The target is a DUF971 domain-containing protein from Pseudomonas.

Target sequence: MLASTSCTPLKVLTPRLADRLRVFNQCARTLQQMGVRLLRIEPMENSLTIEPAAGFKIVGTQPVTGYQRHPSAGSTRYVVQFQGVTLEWREPISATRPEDWAHSTVH

Starting nanobody, numbered sequentially along the chain: QLQLVESGGGLVQAGGSMRLSCAASGSFNFIFQGWHRQAPGKQRELVAAIPGGEIIYDDSVKGRFTISRDNTKNTVYLQMNSLKVEDTAVYYCARVSTRGGRLTRYWGQGTQVTVSS

Co-folded model of the target and the binder:
Amino acid sequence: MLASTSCTPLKVLTPRLADRLRVFNQCARTLQQMGVRLLRIEPMENSLTIEPAAGFKIVGTQPVTGYQRHPSAGSTRYVVQFQGVTLEWREPISATRPEDWAHSTVH
Amino acid sequence: QLQLVESGGGLVQAGGSMRLSCAASGSFNFIFQGWHRQAPGKQRELVAAIPGGEIIYDDSVKGRFTISRDNTKNTVYLQMNSLKVEDTAVYYCARVSTRGGRLTRYWGQGTQVTVSS
Repeated sequence: MLASTSCTPLKVLTPRLADRLRVFNQCARTLQQMGVRLLRIEPMENSLTIEPAAGFKIVGTQPVTGYQRHPSAGSTRYVVQFQGVTLEWREPISATRPEDWAHSTVH
Repeated sequence: QLQLVESGGGLVQAGGSMRLSCAASGSFNFIFQGWHRQAPGKQRELVAAIPGGEIIYDDSVKGRFTISRDNTKNTVYLQMNSLKVEDTAVYYCARVSTRGGRLTRYWGQGTQVTVSS
């Protein structure tokens, strides 16, 4: 009896899975070439976690889609799609806000 | 439609200073506001930005350039000090809006900055 044959389907490298992993690895390599530090690498989730500064820089300089903003107590999680991969980063709520950087309102 | 208008460019001697301004028409939520530049024969590159987090500067301008924002005028500034000939470029203001749940990038028309030796 082969009841233990409920192998994870992901152990079989189908052409579709192989393609998705190739896209994932390509995106990770692109980010590393851009000097982006990869904090968490989750190929099966098709997800990369990066530093907040890198995430916002990518939003401002690269073609991205699928923008999501998920606020919570103490931080905000951001999600975009970049080169077919989910990029996410988490910005802690801090004193360094855009209004804190405005040029002096007193002249 | 959001429009970005740059001003403040021109000719300046090396070692001099110049301030660029980028005014926006309309009230939008921006996740990214910053400056790019493009020198002749080169690709457009990020100079400085005010994102939703820490201010970003290209390494070549750190300590010389300062980005700031005046919310009451909906204007972003780039103060450029200790200018060098290699800073010569067309400078573009860029902002990324999250209006309507979509990322939309807006560019200014560009302003020439020329640094003479």

All structures and changes in binding described here are computed predictions, not laboratory measurements.

With the starting nanobody as the baseline, what does G to T at position 52, in CDR2, do?

Result: Predicted binding is essentially unchanged, and the baseline stays. The glycine only grazes target F56 and E91, while threonine forms a hydrogen bond to target Y78. A new hydrogen bond need not bring a net benefit, since both partners give up bonds to water.

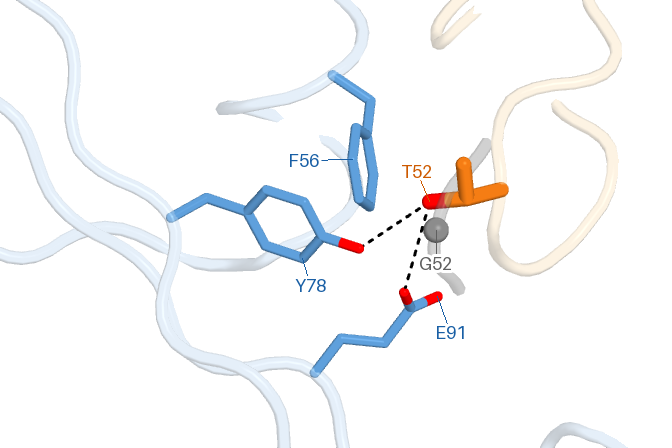
G to T at position 52 beside target F56, Y78 and E91, with the old side chain gray, the new one orange and target residues blue. Throughout, dashed lines are the polar contacts of just the one model drawn; a bond that most other predictions lack is treated as absent in the text.

How does a design with I to L at position 55, in CDR2, fare?

Result: The mutation is predicted to be tolerated, but brings no advantage and is not kept. Neither side chain makes lasting contact with the target, which probably explains why the swap matters so little.

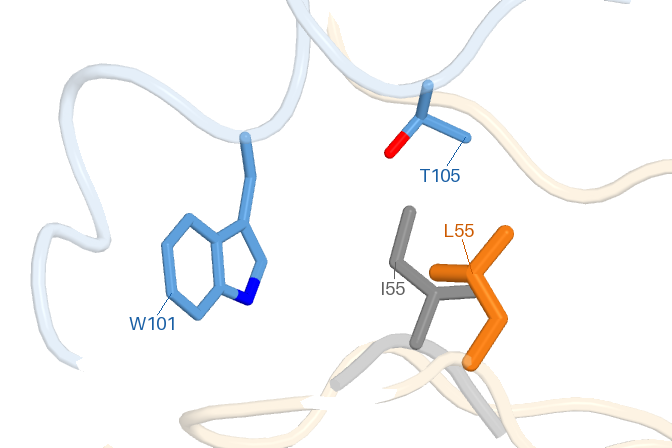
I to L at position 55, with target W101 and T105.

What follows from L to D at position 103, in CDR3?

Result: A large predicted loss follows, so leucine stays. It rests against target V59 and Y67, whereas the aspartate design cannot be placed reliably on the target. A short, charged side chain is probably a poor partner for this hydrophobic patch.

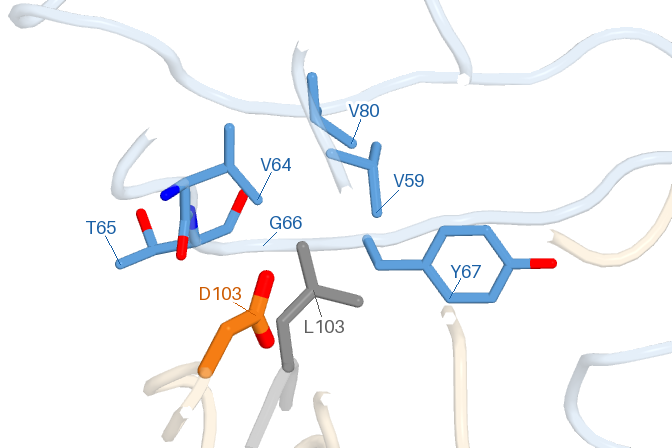
L to D at position 103, with target residues including V59, V64 and Y67.

What happens with I to F at position 31, in CDR1, together with G to S at position 101, in CDR3?

Result: This design is a poorer predicted binder and is set aside. In the baseline, binder I31 nestles among target F56, V59, Y67 and Y78, while binder G101 just brushes target Y67. The new design has no dependable modelled placement. Phenylalanine may crowd a site that suits isoleucine, but the effects of the two mutations cannot be separated.

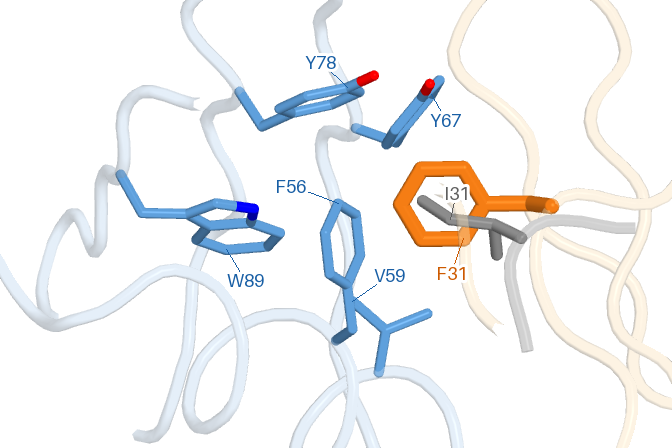
I to F at position 31, with target F56, V59, Y67, Y78 and W89.

What about G to M at position 52, in CDR2, plus V to G at position 96, in CDR3?

Result: The pair is predicted to destabilize the complex severely, and neither mutation is kept. Binder G52 lies at the edge of target F56 and E91, and binder V96 leans on target V59. After the mutations, the binding arrangement is uncertain. Methionine may be too long, or glycine may sacrifice a useful hydrophobic contact and loosen CDR3.

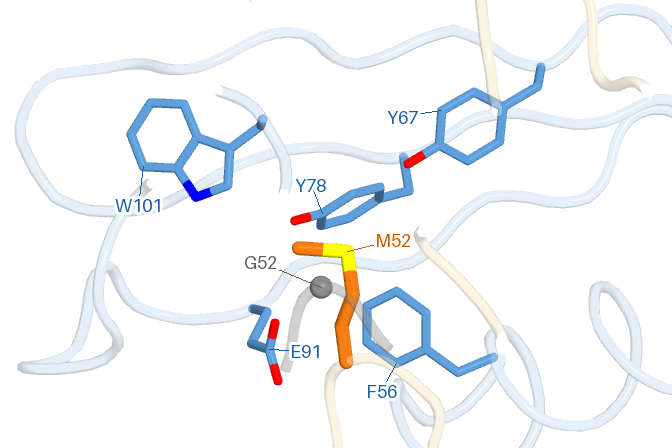
G to M at position 52, with target residues including F56, Y78 and E91.

How does the complex respond to V to Y at position 96 and T to L at position 98, both in CDR3?

Result: The design is expected to be a much weaker binder, so the baseline holds. Binder V96 and T98 sit against target V59 and Y67 respectively, and no trustworthy arrangement emerges for their replacements. Both mutations add bulk, so crowding is plausible, though either could be responsible.

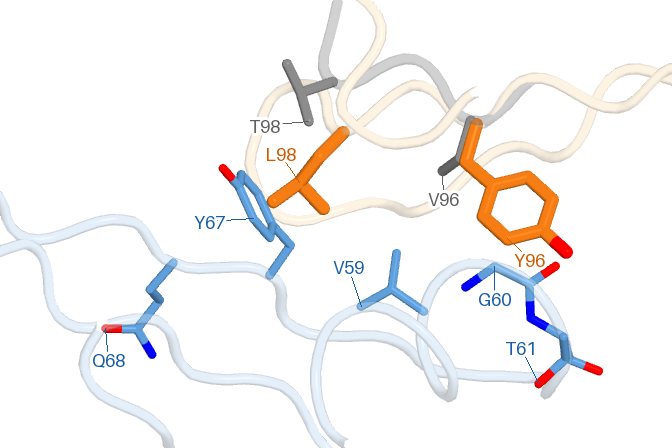
V to Y at position 96 and T to L at position 98, laid onto the earlier design's pose, with target residues including V59 and Y67.

What is the effect of F to L at position 32, in CDR1?

Result: The mutation is predicted to be damaging and is dropped. Phenylalanine lies against target G60, whereas leucine meets target V59 and the binder shifts. Binder I31 loses target F56 and Y78, and binder I56 trades target K57 for F56. A flat ring may be the better cover for the helix surface that glycine leaves open.

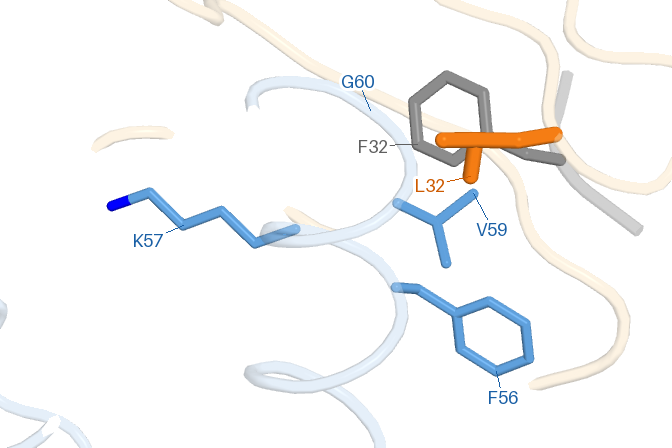
F to L at position 32, with target F56, K57, V59 and G60.

Where does P to W at position 51, in CDR2, leave the design?

Result: It is a far poorer predicted binder, and the baseline is unchanged. Proline contacts target F56, but the tryptophan design finds no convincing fit. The likely reason is that there is too little room here for so large a side chain.

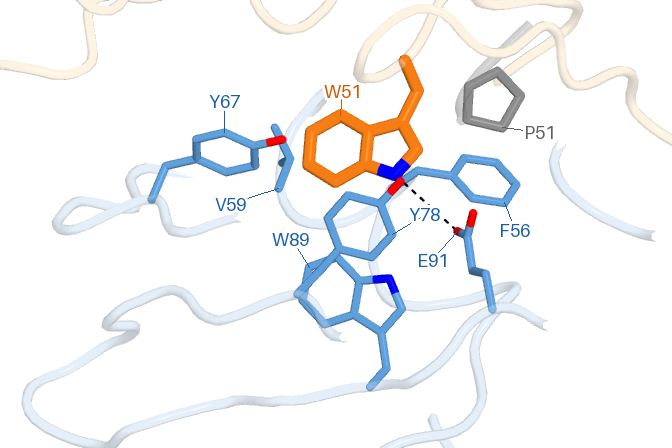
P to W at position 51, with target residues including F56, Y78 and W89.

What comes of E to T at position 54, in CDR2?

Result: This is a predicted gain, and the design becomes the baseline. Glutamate has no persistent partner on the target. Threonine settles against target A53 and F56 and hydrogen-bonds to target E91 through both backbone and side chain. The binder repositions, and its I56 also reaches target F56.

Threonine offers a methyl group to the nonpolar helix face and a hydroxyl to the neighbouring strand. Removing a negative charge near target E91 may help as well.

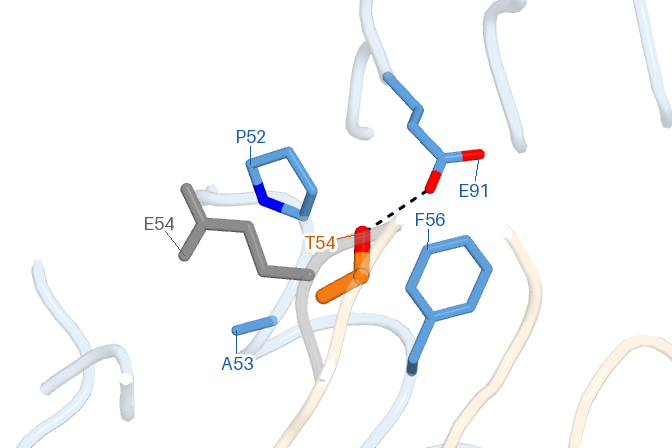
E to T at position 54, with the old binder laid onto the new pose, beside target P52, A53, F56 and E91.

With binder T54 in place, what does I to M at position 56, in CDR2, do?

Result: Binding is expected to weaken, so isoleucine stays. It spans target A53, F56 and K57, while methionine retains only K57. As the binder moves, its L103 picks up target V59, but its I31 loses that residue and its T54 slips off target A53 and F56. The stiffer, branched isoleucine may hold CDR2 against the helix more effectively.

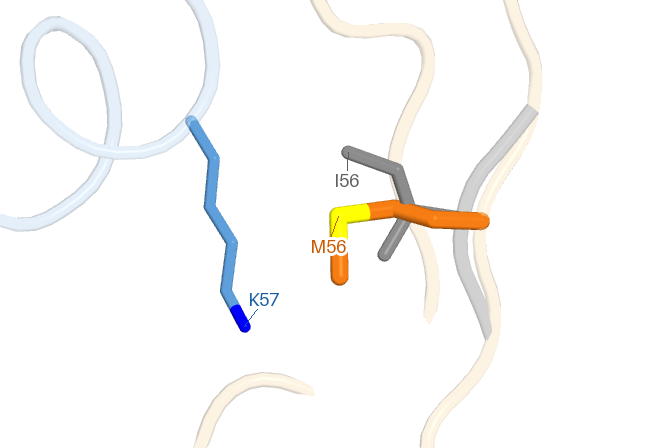
I to M at position 56, with the old binder laid onto the new pose, beside target K57.

What if F to G at position 28, in CDR1, accompanies I to L at position 55, in CDR2?

Result: The combination is predicted to be neutral and is not carried forward. The binder shifts, but neither position engages the target consistently before or after. Even a large aromatic side chain appears dispensable for predicted binding when it has no partner.

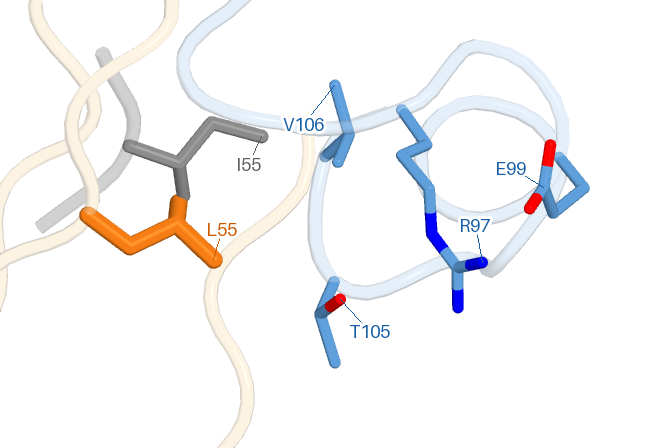
I to L at position 55, with target R97, E99, T105 and V106.

How does I to M at position 56, in CDR2, fare alongside T to F at position 98, in CDR3?

Result: The outcome is a predicted loss, and the baseline stands. Methionine keeps target A53 and K57 but lets go of F56, while phenylalanine touches target Y67 as threonine does. In the shifted complex, binder T54 loses target A53 and binder V96 loses target V59. The methionine is unfavorable alone and may account for the loss, which phenylalanine fails to rescue.

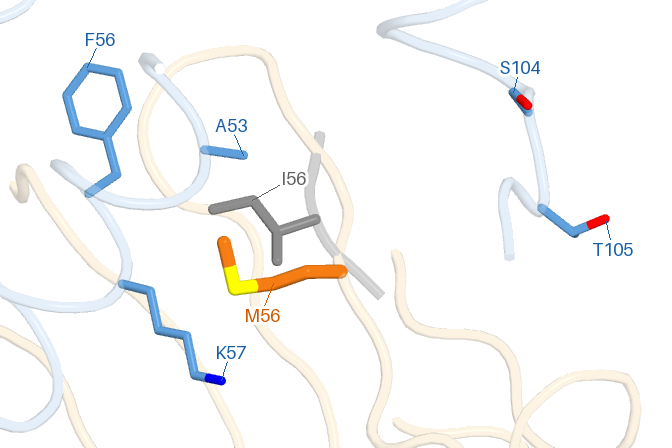
I to M at position 56, with target residues including A53, F56 and K57.

What happens with P to A at position 51 and I to L at position 55, both in CDR2?

Result: This design is a far better predicted binder, and both mutations enter the baseline. Alanine contacts target F56 just as proline does, and binder position 55 still has no regular partner, so the contacts do not explain the gain. The leucine makes little difference in earlier designs, which points to alanine, although it is not tested alone. Replacing proline may let the CDR2 backbone sit more comfortably.

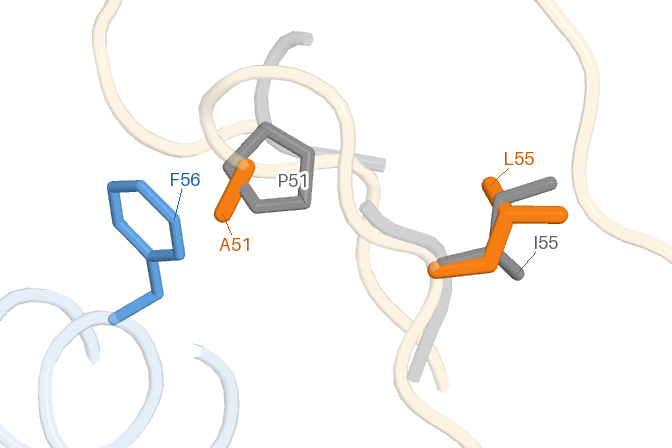
P to A at position 51 and I to L at position 55, with the old binder laid onto the new pose, beside target F56.

On a baseline carrying A51, T54 and L55, what does T to A at position 98, in CDR3, change?

Result: The mutation is predicted to be tolerated, with no real gain, so threonine stays. Alanine preserves the contact with target Y67, and binder G101 adds a backbone-to-backbone hydrogen bond with the same residue. The threonine hydroxyl therefore seems unnecessary.

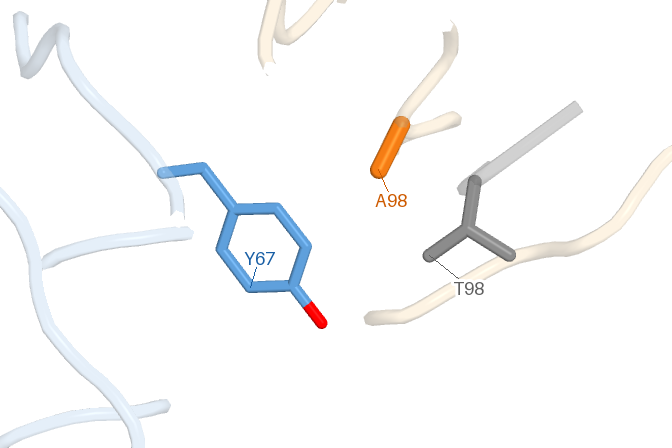
T to A at position 98, with target Y67.

What about I to P at position 31, in CDR1, combined with T to A at position 98, in CDR3?

Result: Together they are predicted to destabilize the complex and are not adopted. Isoleucine reaches target F56, V59, Y67 and Y78, but proline reaches only Y67, which binder A98 also touches. Binder F32 gains target F56, and binder G101 forms backbone hydrogen bonds with target G66 and Y67, without making up the difference. Since the alanine is tolerated alone, proline is the likely cause, probably by leaving the hydrophobic cluster poorly filled.

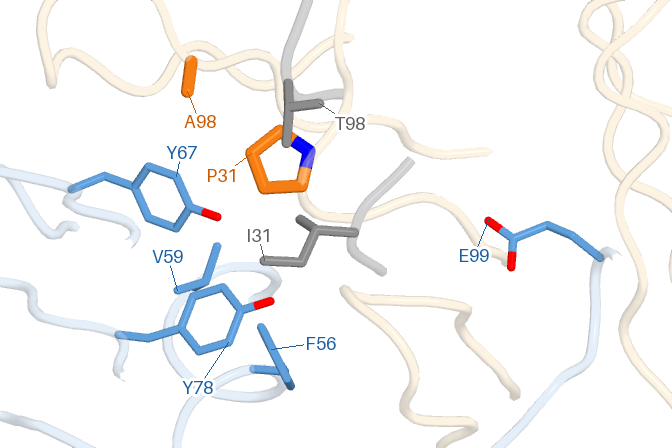
I to P at position 31 and T to A at position 98, with target residues including F56, V59, Y67 and Y78.

What follows from I to W at position 31, in CDR1, and G to I at position 53, in CDR2?

Result: The predicted loss is large, and the baseline remains. Binder I31 fits among target F56, V59, Y67 and Y78, and binder G53 makes a backbone hydrogen bond to target E91. How the mutated binder would sit is unresolved. Tryptophan could overfill the cluster, or isoleucine could distort a turn that relies on glycine.

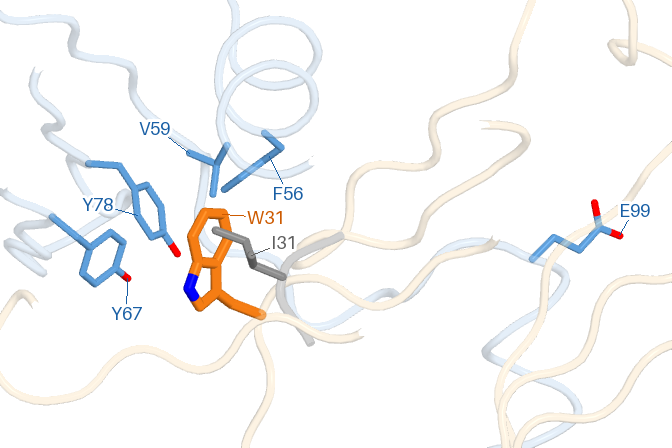
I to W at position 31, with target residues including F56, V59, Y67 and Y78.

How does a design with G to I at position 52 and I to Q at position 56, both in CDR2, compare?

Result: It is expected to be a much weaker binder and is discarded. Glycine only skims target F56, Y78, E91 and P98, whereas the new isoleucine presses on target F56 and W101. Glutamine keeps target K57 and hydrogen-bonds to the backbone of target A53, but gives up target F56.

The binder shifts, its G53 and T54 lose their backbone hydrogen bonds to target E91, and its T54 leaves target F56. The new contacts seem to come at the expense of more useful ones, though neither mutation can be singled out.

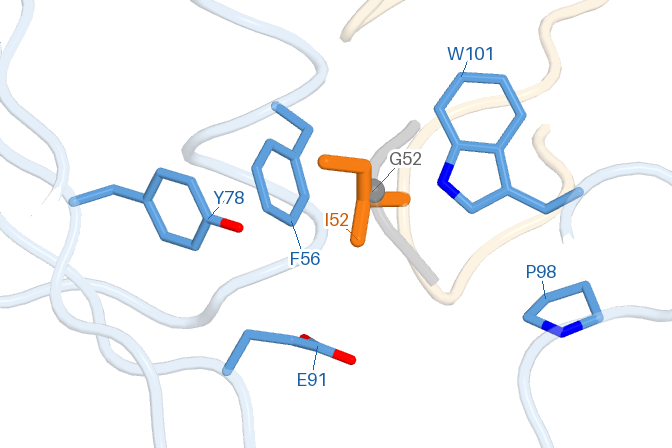
G to I at position 52, with target F56, Y78, E91, P98 and W101.

The best design overall carries P to A at position 51, E to T at position 54 and I to L at position 55. It is a far better predicted binder than the starting nanobody, and its interface is modelled with moderate confidence.

Final sequence: QLQLVESGGGLVQAGGSMRLSCAASGSFNFIFQGWHRQAPGKQRELVAAIAGGTLIYDDSVKGRFTISRDNTKNTVYLQMNSLKVEDTAVYYCARVSTRGGRLTRYWGQGTQVTVSS

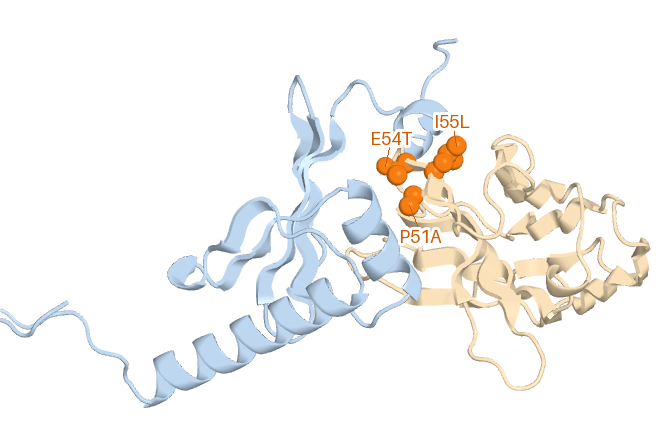
The whole final complex, with the target pale blue, the binder pale orange and the side chains that differ from the start as orange spheres.

The predictions favor a binder that covers the target's hydrophobic patch of F56, V59, Y67 and Y78 with medium-sized aliphatic side chains. Binder I31 reaches across this patch, supported by V96 on target V59 and L103 on target Y67. Threonine or alanine serves at binder position 98. Along the target helix, the ring of binder F32 covers G60, and binder R105 hydrogen-bonds to the backbone of target V59, G60 and Q62. Binder L46 meets target K57 and T61, while binder I50 and N71 touch target P98 and A102 respectively, but these positions, like 105, are untested.

In CDR2, the predictions favor a small alanine at position 51 beside target F56, a backbone at positions 53 and 54 that can hydrogen-bond to target E91, and threonine at 54 for its mix of polar and nonpolar contacts. Isoleucine is preferred to methionine at position 56, against target F56 and K57. Binder positions 28 and 55 appear to matter little.

The predictions argue against aspartate at binder position 103, tryptophan at 51, leucine at 32 and probably proline at 31. Designs with bulkier side chains at 31, 53 or 96, or anything larger than threonine at 52, also fare poorly, though that evidence comes only from paired mutations. An added contact looks worthwhile only if the binder keeps its fit on the hydrophobic patch and its hydrogen bonds to target E91.